# Fitting a minibinder to a UPF0102 protein

The surface that the binder covered ran along a target helix and out onto neighbouring loops and strands. It combined arginines, a hydrophobic patch and exposed backbone. The target was UPF0102 protein F2799_07665 from an Actinomycetes bacterium, possibly just one domain of it, and the binder had 92 residues. All structures and binding outcomes here are computational predictions, presumably reasonable guesses, and were not measured.

Target sequence: MHRRAKLGQAGEDFALKHYETAGYSLVAQNARTRLGELDLIVTRPGVLVFVEVRTRRAGSSNPLESIDRRKALQVRRTAGQWLAANTTPSGISELRIDAVGITVDSSGHLASLECLEGAL

Starting binder: MSEEEKAIEKAEELLEKAKEKGIDIEVEIEKKEGYYRLLVYLNGKPVIDVPIKAENLNENSKPVYSPDPSQSERFQIQKSIMILEALKEEIE

Predicted complex (target, then binder):
Amino acid sequence: MHRRAKLGQAGEDFALKHYETAGYSLVAQNARTRLGELDLIVTRPGVLVFVEVRTRRAGSSNPLESIDRRKALQVRRTAGQWLAANTTPSGISELRIDAVGITVDSSGHLASLECLEGAL
Amino acid sequence: MSEEEKAIEKAEELLEKAKEKGIDIEVEIEKKEGYYRLLVYLNGKPVIDVPIKAENLNENSKPVYSPDPSQSERFQIQKSIMILEALKEEIE
Repeated sequence: MHRRAKLGQAGEDFALKHYETAGYSLVAQNARTRLGELDLIVTRPGVLVFVEVRTRRAGSSNPLESIDRRKALQVRRTAGQWLAANTTPSGISELRIDAVGITVDSSGHLASLECLEGAL
Repeated sequence: MSEEEKAIEKAEELLEKAKEKGIDIEVEIEKKEGYYRLLVYLNGKPVIDVPIKAENLNENSKPVYSPDPSQSERFQIQKSIMILEALKEEIE
């Protein structure tokens, strides 16, 4: 049980449920590579998605405003390392890197979720 | 620049960097009937194995390669580019 990143973990859990509701299955969560960590990797028939999740408390700035070009490139390169080290699902014709911005209210509930498909 | 040309360029950049650092990376371009195959090994383990259409390497050949039916040719090229980028970053 990790206690140090409850807000971030809550955000990742909300993001995962979003994808599961849309018909995706989890491939990996918090996957480590030599170049960094990937928040979520999900798949559905024909599609493999690497997901960067940014979480803030409701009322602060937009969580996705903090993703700059350097962070986007880092996520892409970390995904490349994962691809080099791991078997991908069969039948993939689309690879995406999505950014998901999540805000959580003071009670710990989801306040907003914004998904930018293929943004990175 | 086409995705195939980008993959070849990234592989050549990686090989040059690896030679400078003395890192065991091997790049092979195998000639097939009507296409080429780009192979990249890291410490003897294959990490890239993708078709490259002949028109990108040799004007005299027509592409006849049919990609793995379970995965699209586009995905295979995209994956290769991302892997090559990651490998280059690791050796820097």

Each variant was built on the running best and compared with it. All swaps refer to the binder.

## The second helix and the loop before it

M82→L/E85→N/E90→A ranked worse than the starting design. In the binder's second helix, M82 had nestled against target A79, L83 and L95, while E85 and E90 had paired with target R76 and R34. No reliable pose emerged, possibly because neutral side chains could not form those salt bridges.

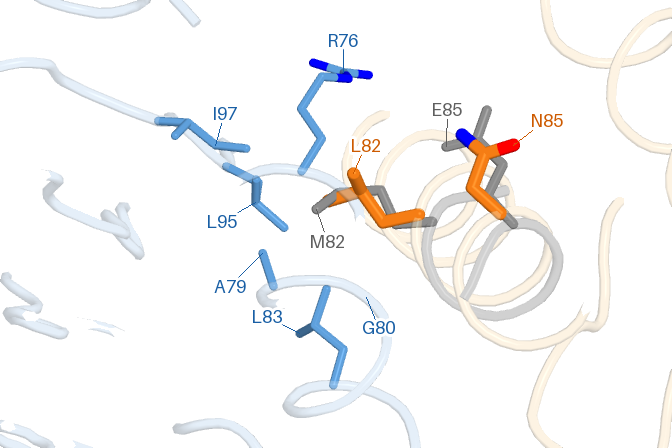
M82→L/E85→N near target R76, L83 and L95, with old side chains gray, new ones orange and target residues blue. These views use one predicted model apiece and draw its polar contacts as dashes; some don't hold up in repeat predictions, and the text doesn't count them.

S72→N/A86→L underperformed in silico. Loop residue S72 had bonded backbone to backbone with target I92, and A86 had sat against target G80 and Q81. The new placement was uncertain, but leucine may have been too bulky for such close helix packing.

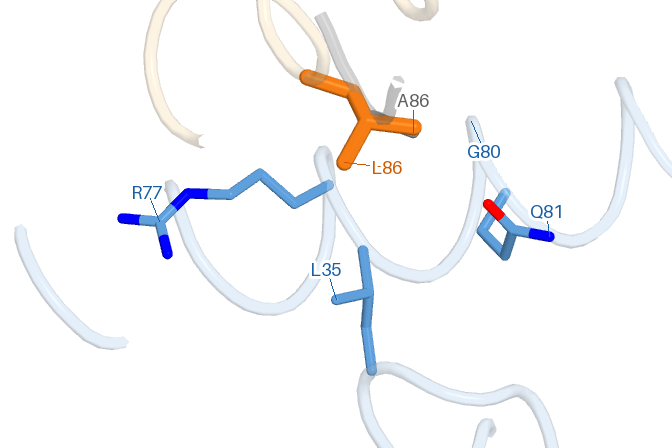
A86→L beside target G80 and Q81.

With K79→Y/I83→A, predicted affinity fell. Both helix residues had touched target L83, and binder I83 also reached target A84. Alanine offered less hydrophobic surface and tyrosine needed more room, though without a dependable pose neither could be blamed.

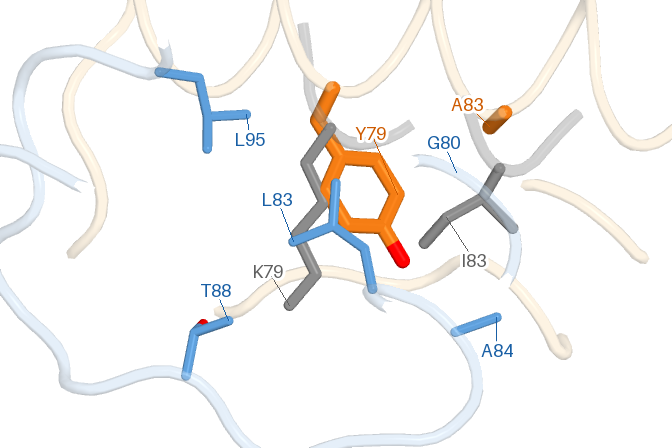
K79→Y/I83→A near target L83 and A84.

I83→F/E89→D was predicted to diminish binding. A ring replaced the isoleucine on target L83 and A84, and a shorter acid replaced the glutamate lying against target L35 and R77. The ring may have fitted poorly; its contacts remained unresolved.

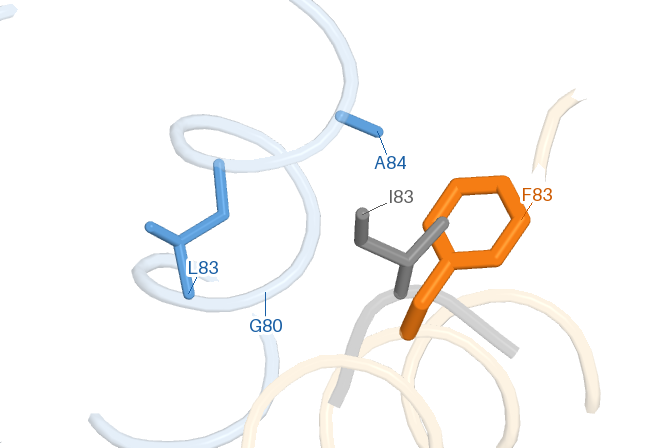
I83→F facing target G80, L83 and A84.

The modelled interaction got weaker with S70→N/F75→L/E90→Q, and the docking was doubtful. S70 had bonded to target G91 through its backbone, which asparagine could also offer. Likelier costs were the loss of E90's charge and of the broad F75 ring, which had covered target T88, I92, S93 and L95.

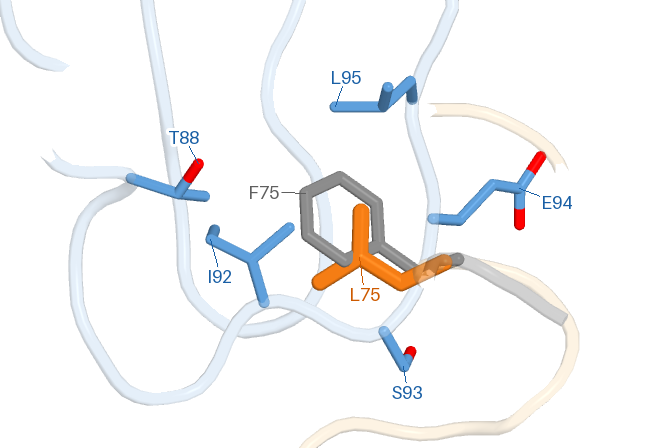
F75→L among target T88, I92, S93 and L95.

S70→W/Q71→M/E90→A ranked worse, with no trustworthy placement. Loop residue Q71 had hydrogen-bonded to target T88 and the backbone of P89. Methionine lacked its amide, tryptophan added bulk next door, and alanine removed the acid facing target R34.

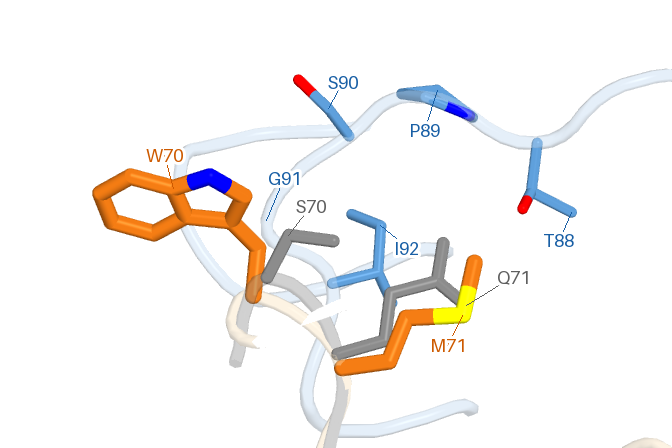
S70→W/Q71→M along target T88 to I92.

I83→A/E85→R lowered predicted affinity. It trimmed the side chain on target L83 and A84 and put a positive charge where glutamate had paired with target R76. Repulsion was plausible, although the complex was too uncertain to show it.

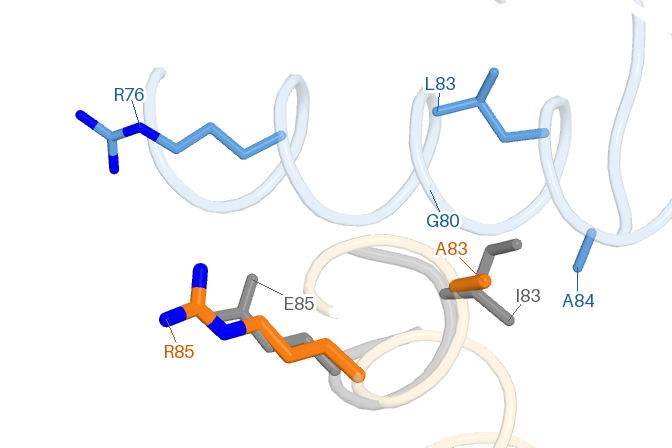
I83→A/E85→R near target R76, L83 and A84.

I83→F/E89→M underperformed in silico and found no convincing pose. Methionine could in principle have continued E89's packing on target L35. The swap shared with the earlier aspartate variant was I83→F, hinting that the ring was unwelcome.

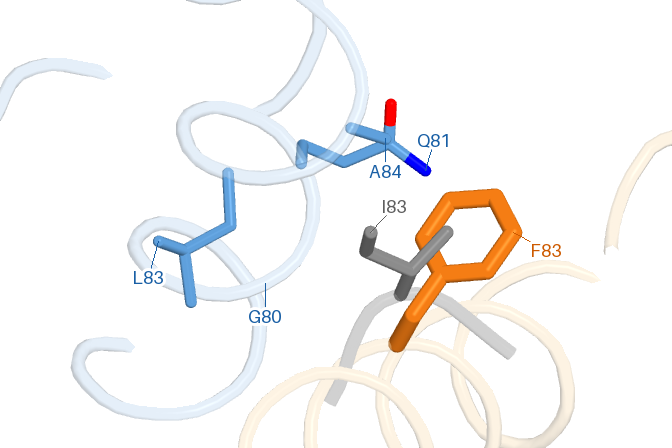
I83→F beside target Q81, L83 and A84.

For F75→S/E85→R/E90→D, the modelled interaction weakened. The swaps removed the ring from target I92 and L95, reversed the charge facing R76 and shortened the acid reaching R34. Any could have contributed to the unsettled pose.

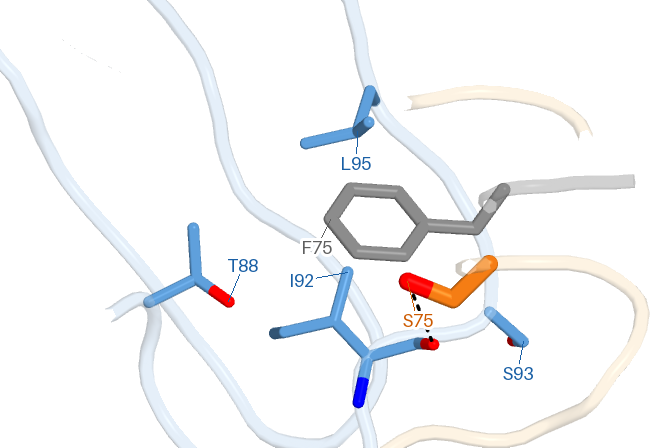
F75→S near target T88, I92 and L95.

Q71→F/I83→F ranked worse and could not be placed reliably. Phenylalanine could not reproduce Q71's side-chain hydrogen bonding to the target loop, and the suspect ring again faced target L83 and A84.

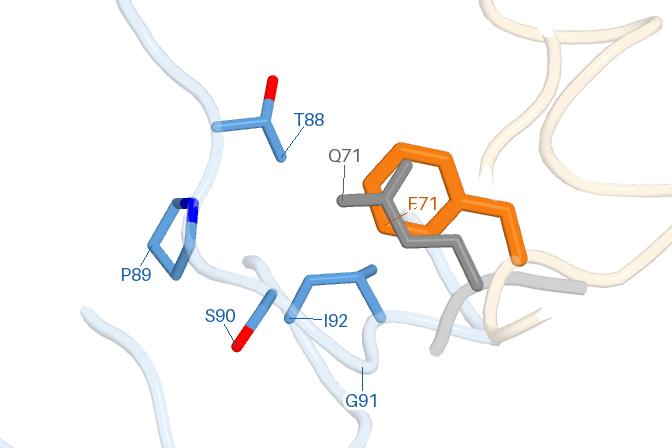
Q71→F beside target T88, P89 and G91.

Q71→N/M82→L outperformed the starting design in silico and became the running best. The shorter N71 gave up target T88 and bonded to the backbone of G91 and I92. L82 kept target R76, L83 and L95, exchanging A79 and G80 for I97. Binder S72 and Q78 gained hydrogen bonds to the target backbone at S93 and L95, respectively. The pair apparently seated the binder better along that stretch, but neither swap was tested alone.

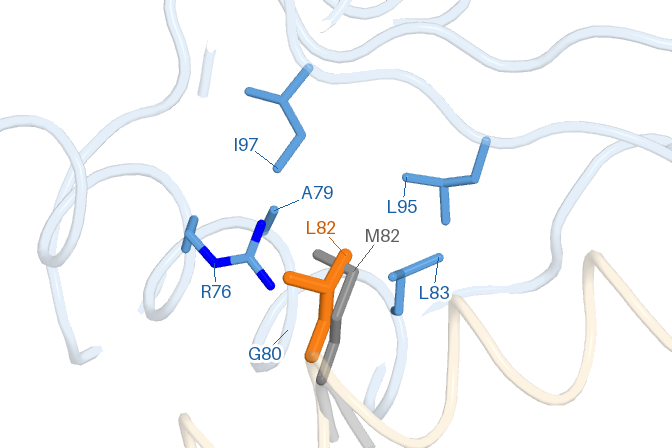
M82→L among target R76, L83, L95 and I97.

Predicted affinity fell sharply with F75→M/L82→Y, and the pose became unreliable. F75, by then also touching target L48, gave way to a flexible chain. Tyrosine may have crowded the space that L82 had filled among target L83, L95 and I97.

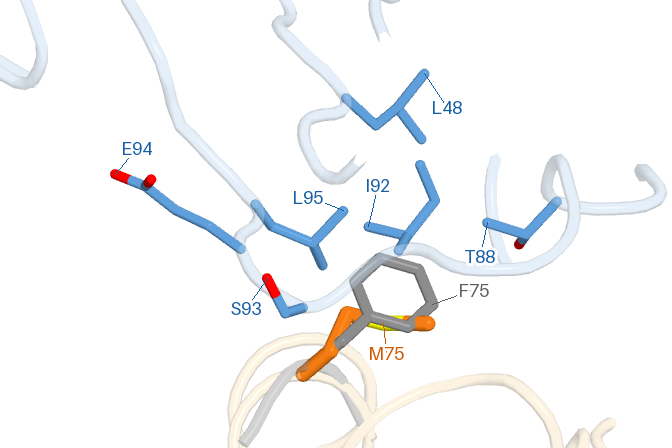
F75→M near target L48, I92 and L95.

F75→Q/E85→I/E89→D ranked far worse, without a credible docking. A polar amide replaced the ring on the hydrophobic patch, isoleucine could not pair with target R76, and the acid now bridging to target R77 was shortened. The first two changes seemed the likelier costs.

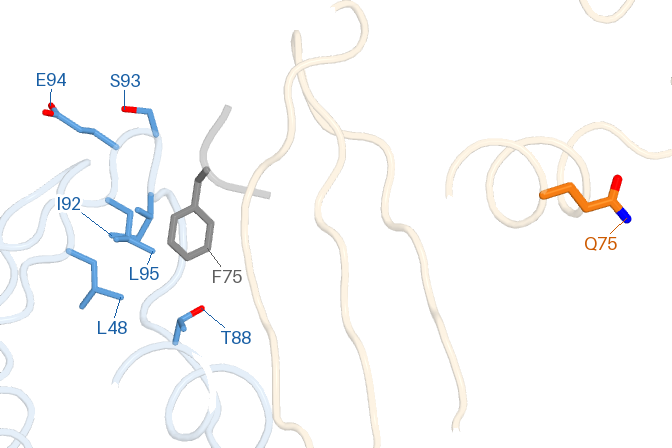
F75→Q near target L48, I92 and L95, with the variant overlaid on the earlier design's pose.

## The binder's body and the interface rim

E12→K/K32→L/L42→H was predicted to boost binding greatly and was carried forward. These positions, in the first helix and first two strands, had no persistent target contact before or after. Contacts did not explain the gain; an effect on the binder's own fold was one possibility.

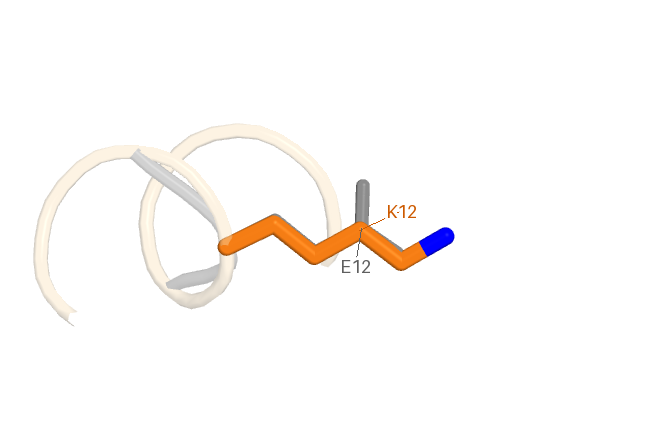
E12→K, with no target residue near enough to draw.

With R37→A/V40→I/S80→A, the modelled interaction got much weaker. Neither the old nor the new residues, in the second strand and second helix, consistently touched the target. Binder S70 even gained a hydrogen bond to the backbone of target G91, so the interface left the loss unexplained.

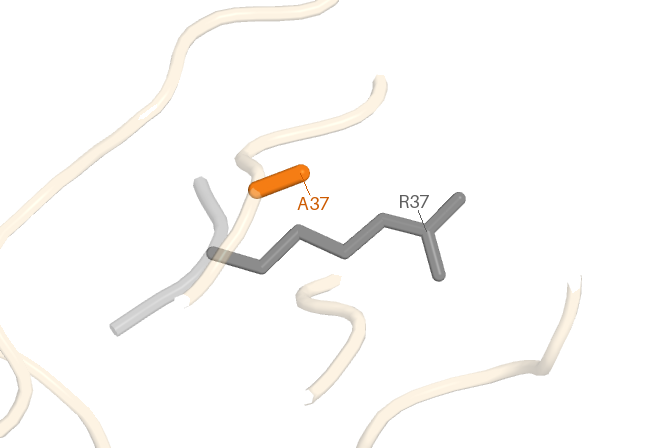
R37→A, with no target residue in drawing range.

K62→E/Q76→L/E89→A raised predicted affinity and became the running best. Binder positions 62, in a loop, and 76, in the second helix, stayed off the target. A89 still touched target R77 but lost the salt bridge and the contact with target L35. That bridge was evidently dispensable here, though the source of the gain was unclear.

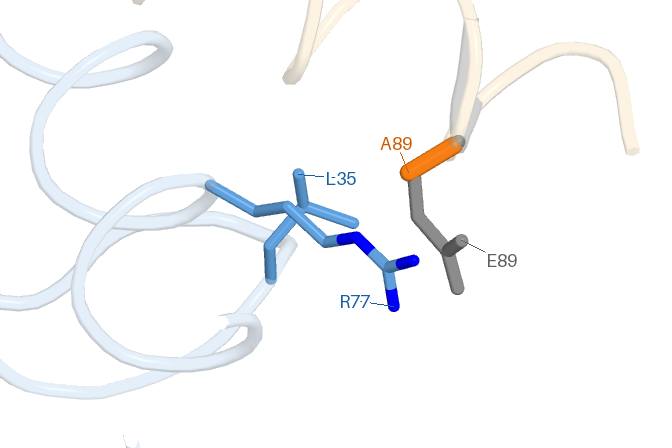
E89→A beside target L35 and R77.

K31→E/I52→K/K88→I underperformed in silico. These strand and helix positions made no lasting target contact in either form, yet binder N71 lost its backbone partners at target P89 and G91 and its packing on S90. The swaps may have shifted the binding loop indirectly.

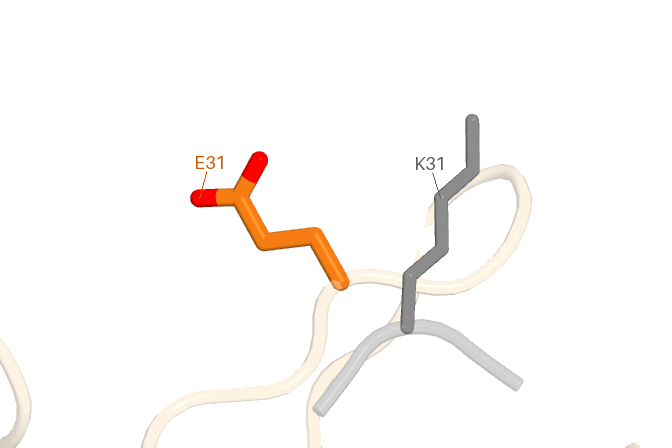
K31→E, with no target residue close enough to show.

A54→P/P69→G/E73→V ranked worse. None of these positions engaged the target steadily, but binder N71 again let go of target P89 and S90. Exchanging rigid proline for glycine nearby could have loosened the loop.

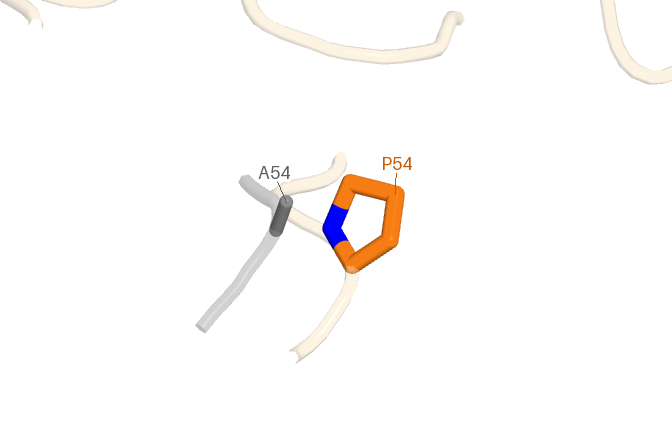
A54→P, with no target residue nearby to draw.

N43→K/V47→K/Q78→T was predicted to diminish binding. The loop and strand swaps at 43 and 47 lay away from the contacts. In the helix, T78 still touched target L95 but lost glutamine's hydrogen bond to its backbone, perhaps for lack of reach. Binder F75 also slipped off target L48.

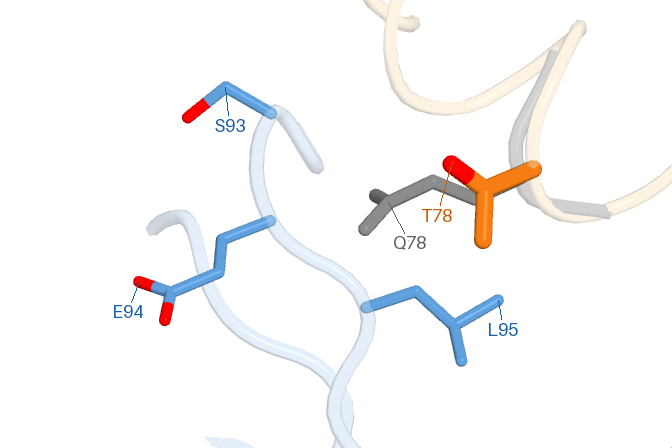
Q78→T beside target S93, E94 and L95.

## The whole interface

The overall best carried E12→K/K32→L/L42→H/K62→E/Q71→N/Q76→L/M82→L/E89→A. It ranked far better than the start and had a confidently predicted interface.

Final binder: MSEEEKAIEKAKELLEKAKEKGIDIEVEIEKLEGYYRLLVYHNGKPVIDVPIKAENLNENSEPVYSPDPSNSERFLIQKSILILEALKAEIE

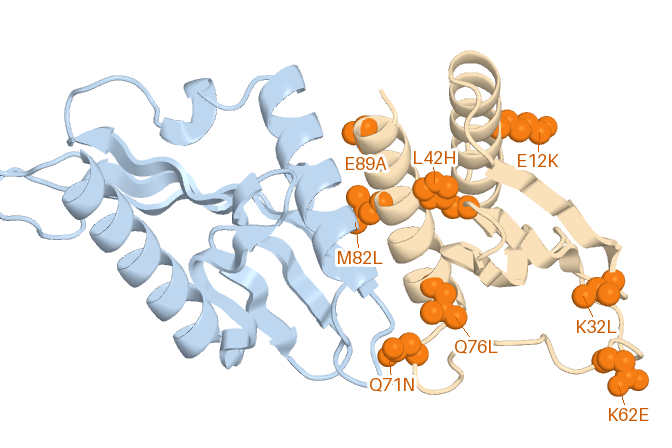
The final complex, with the target pale blue, the binder pale orange and side chains changed from the start as orange spheres.

Because swaps always came in groups, the lessons for individual positions remained inferences. The predictions favored a hydrophobic centre: aromatic F75 over target L48, I92 and L95, leucine at 82 against target L83, L95 and I97, and I83 on target L83 and A84. Beside it, they favored hydrogen bonds to the target backbone from P89 to L95, supplied by the binder's S70–N71–S72 loop and the long amide of Q78.

Along the target helix, they favored binder E85 opposite target R76, a small A86 against target G80, and E90 bonded to target Q81, with alanine sufficient at 89. Variants ranked worse when they replaced F75, put rings at 71, 82 or 83, shrank I83, or removed the acid at 85. The binder's body also deserved attention, since some of the largest predicted changes came from residues with no steady target contact.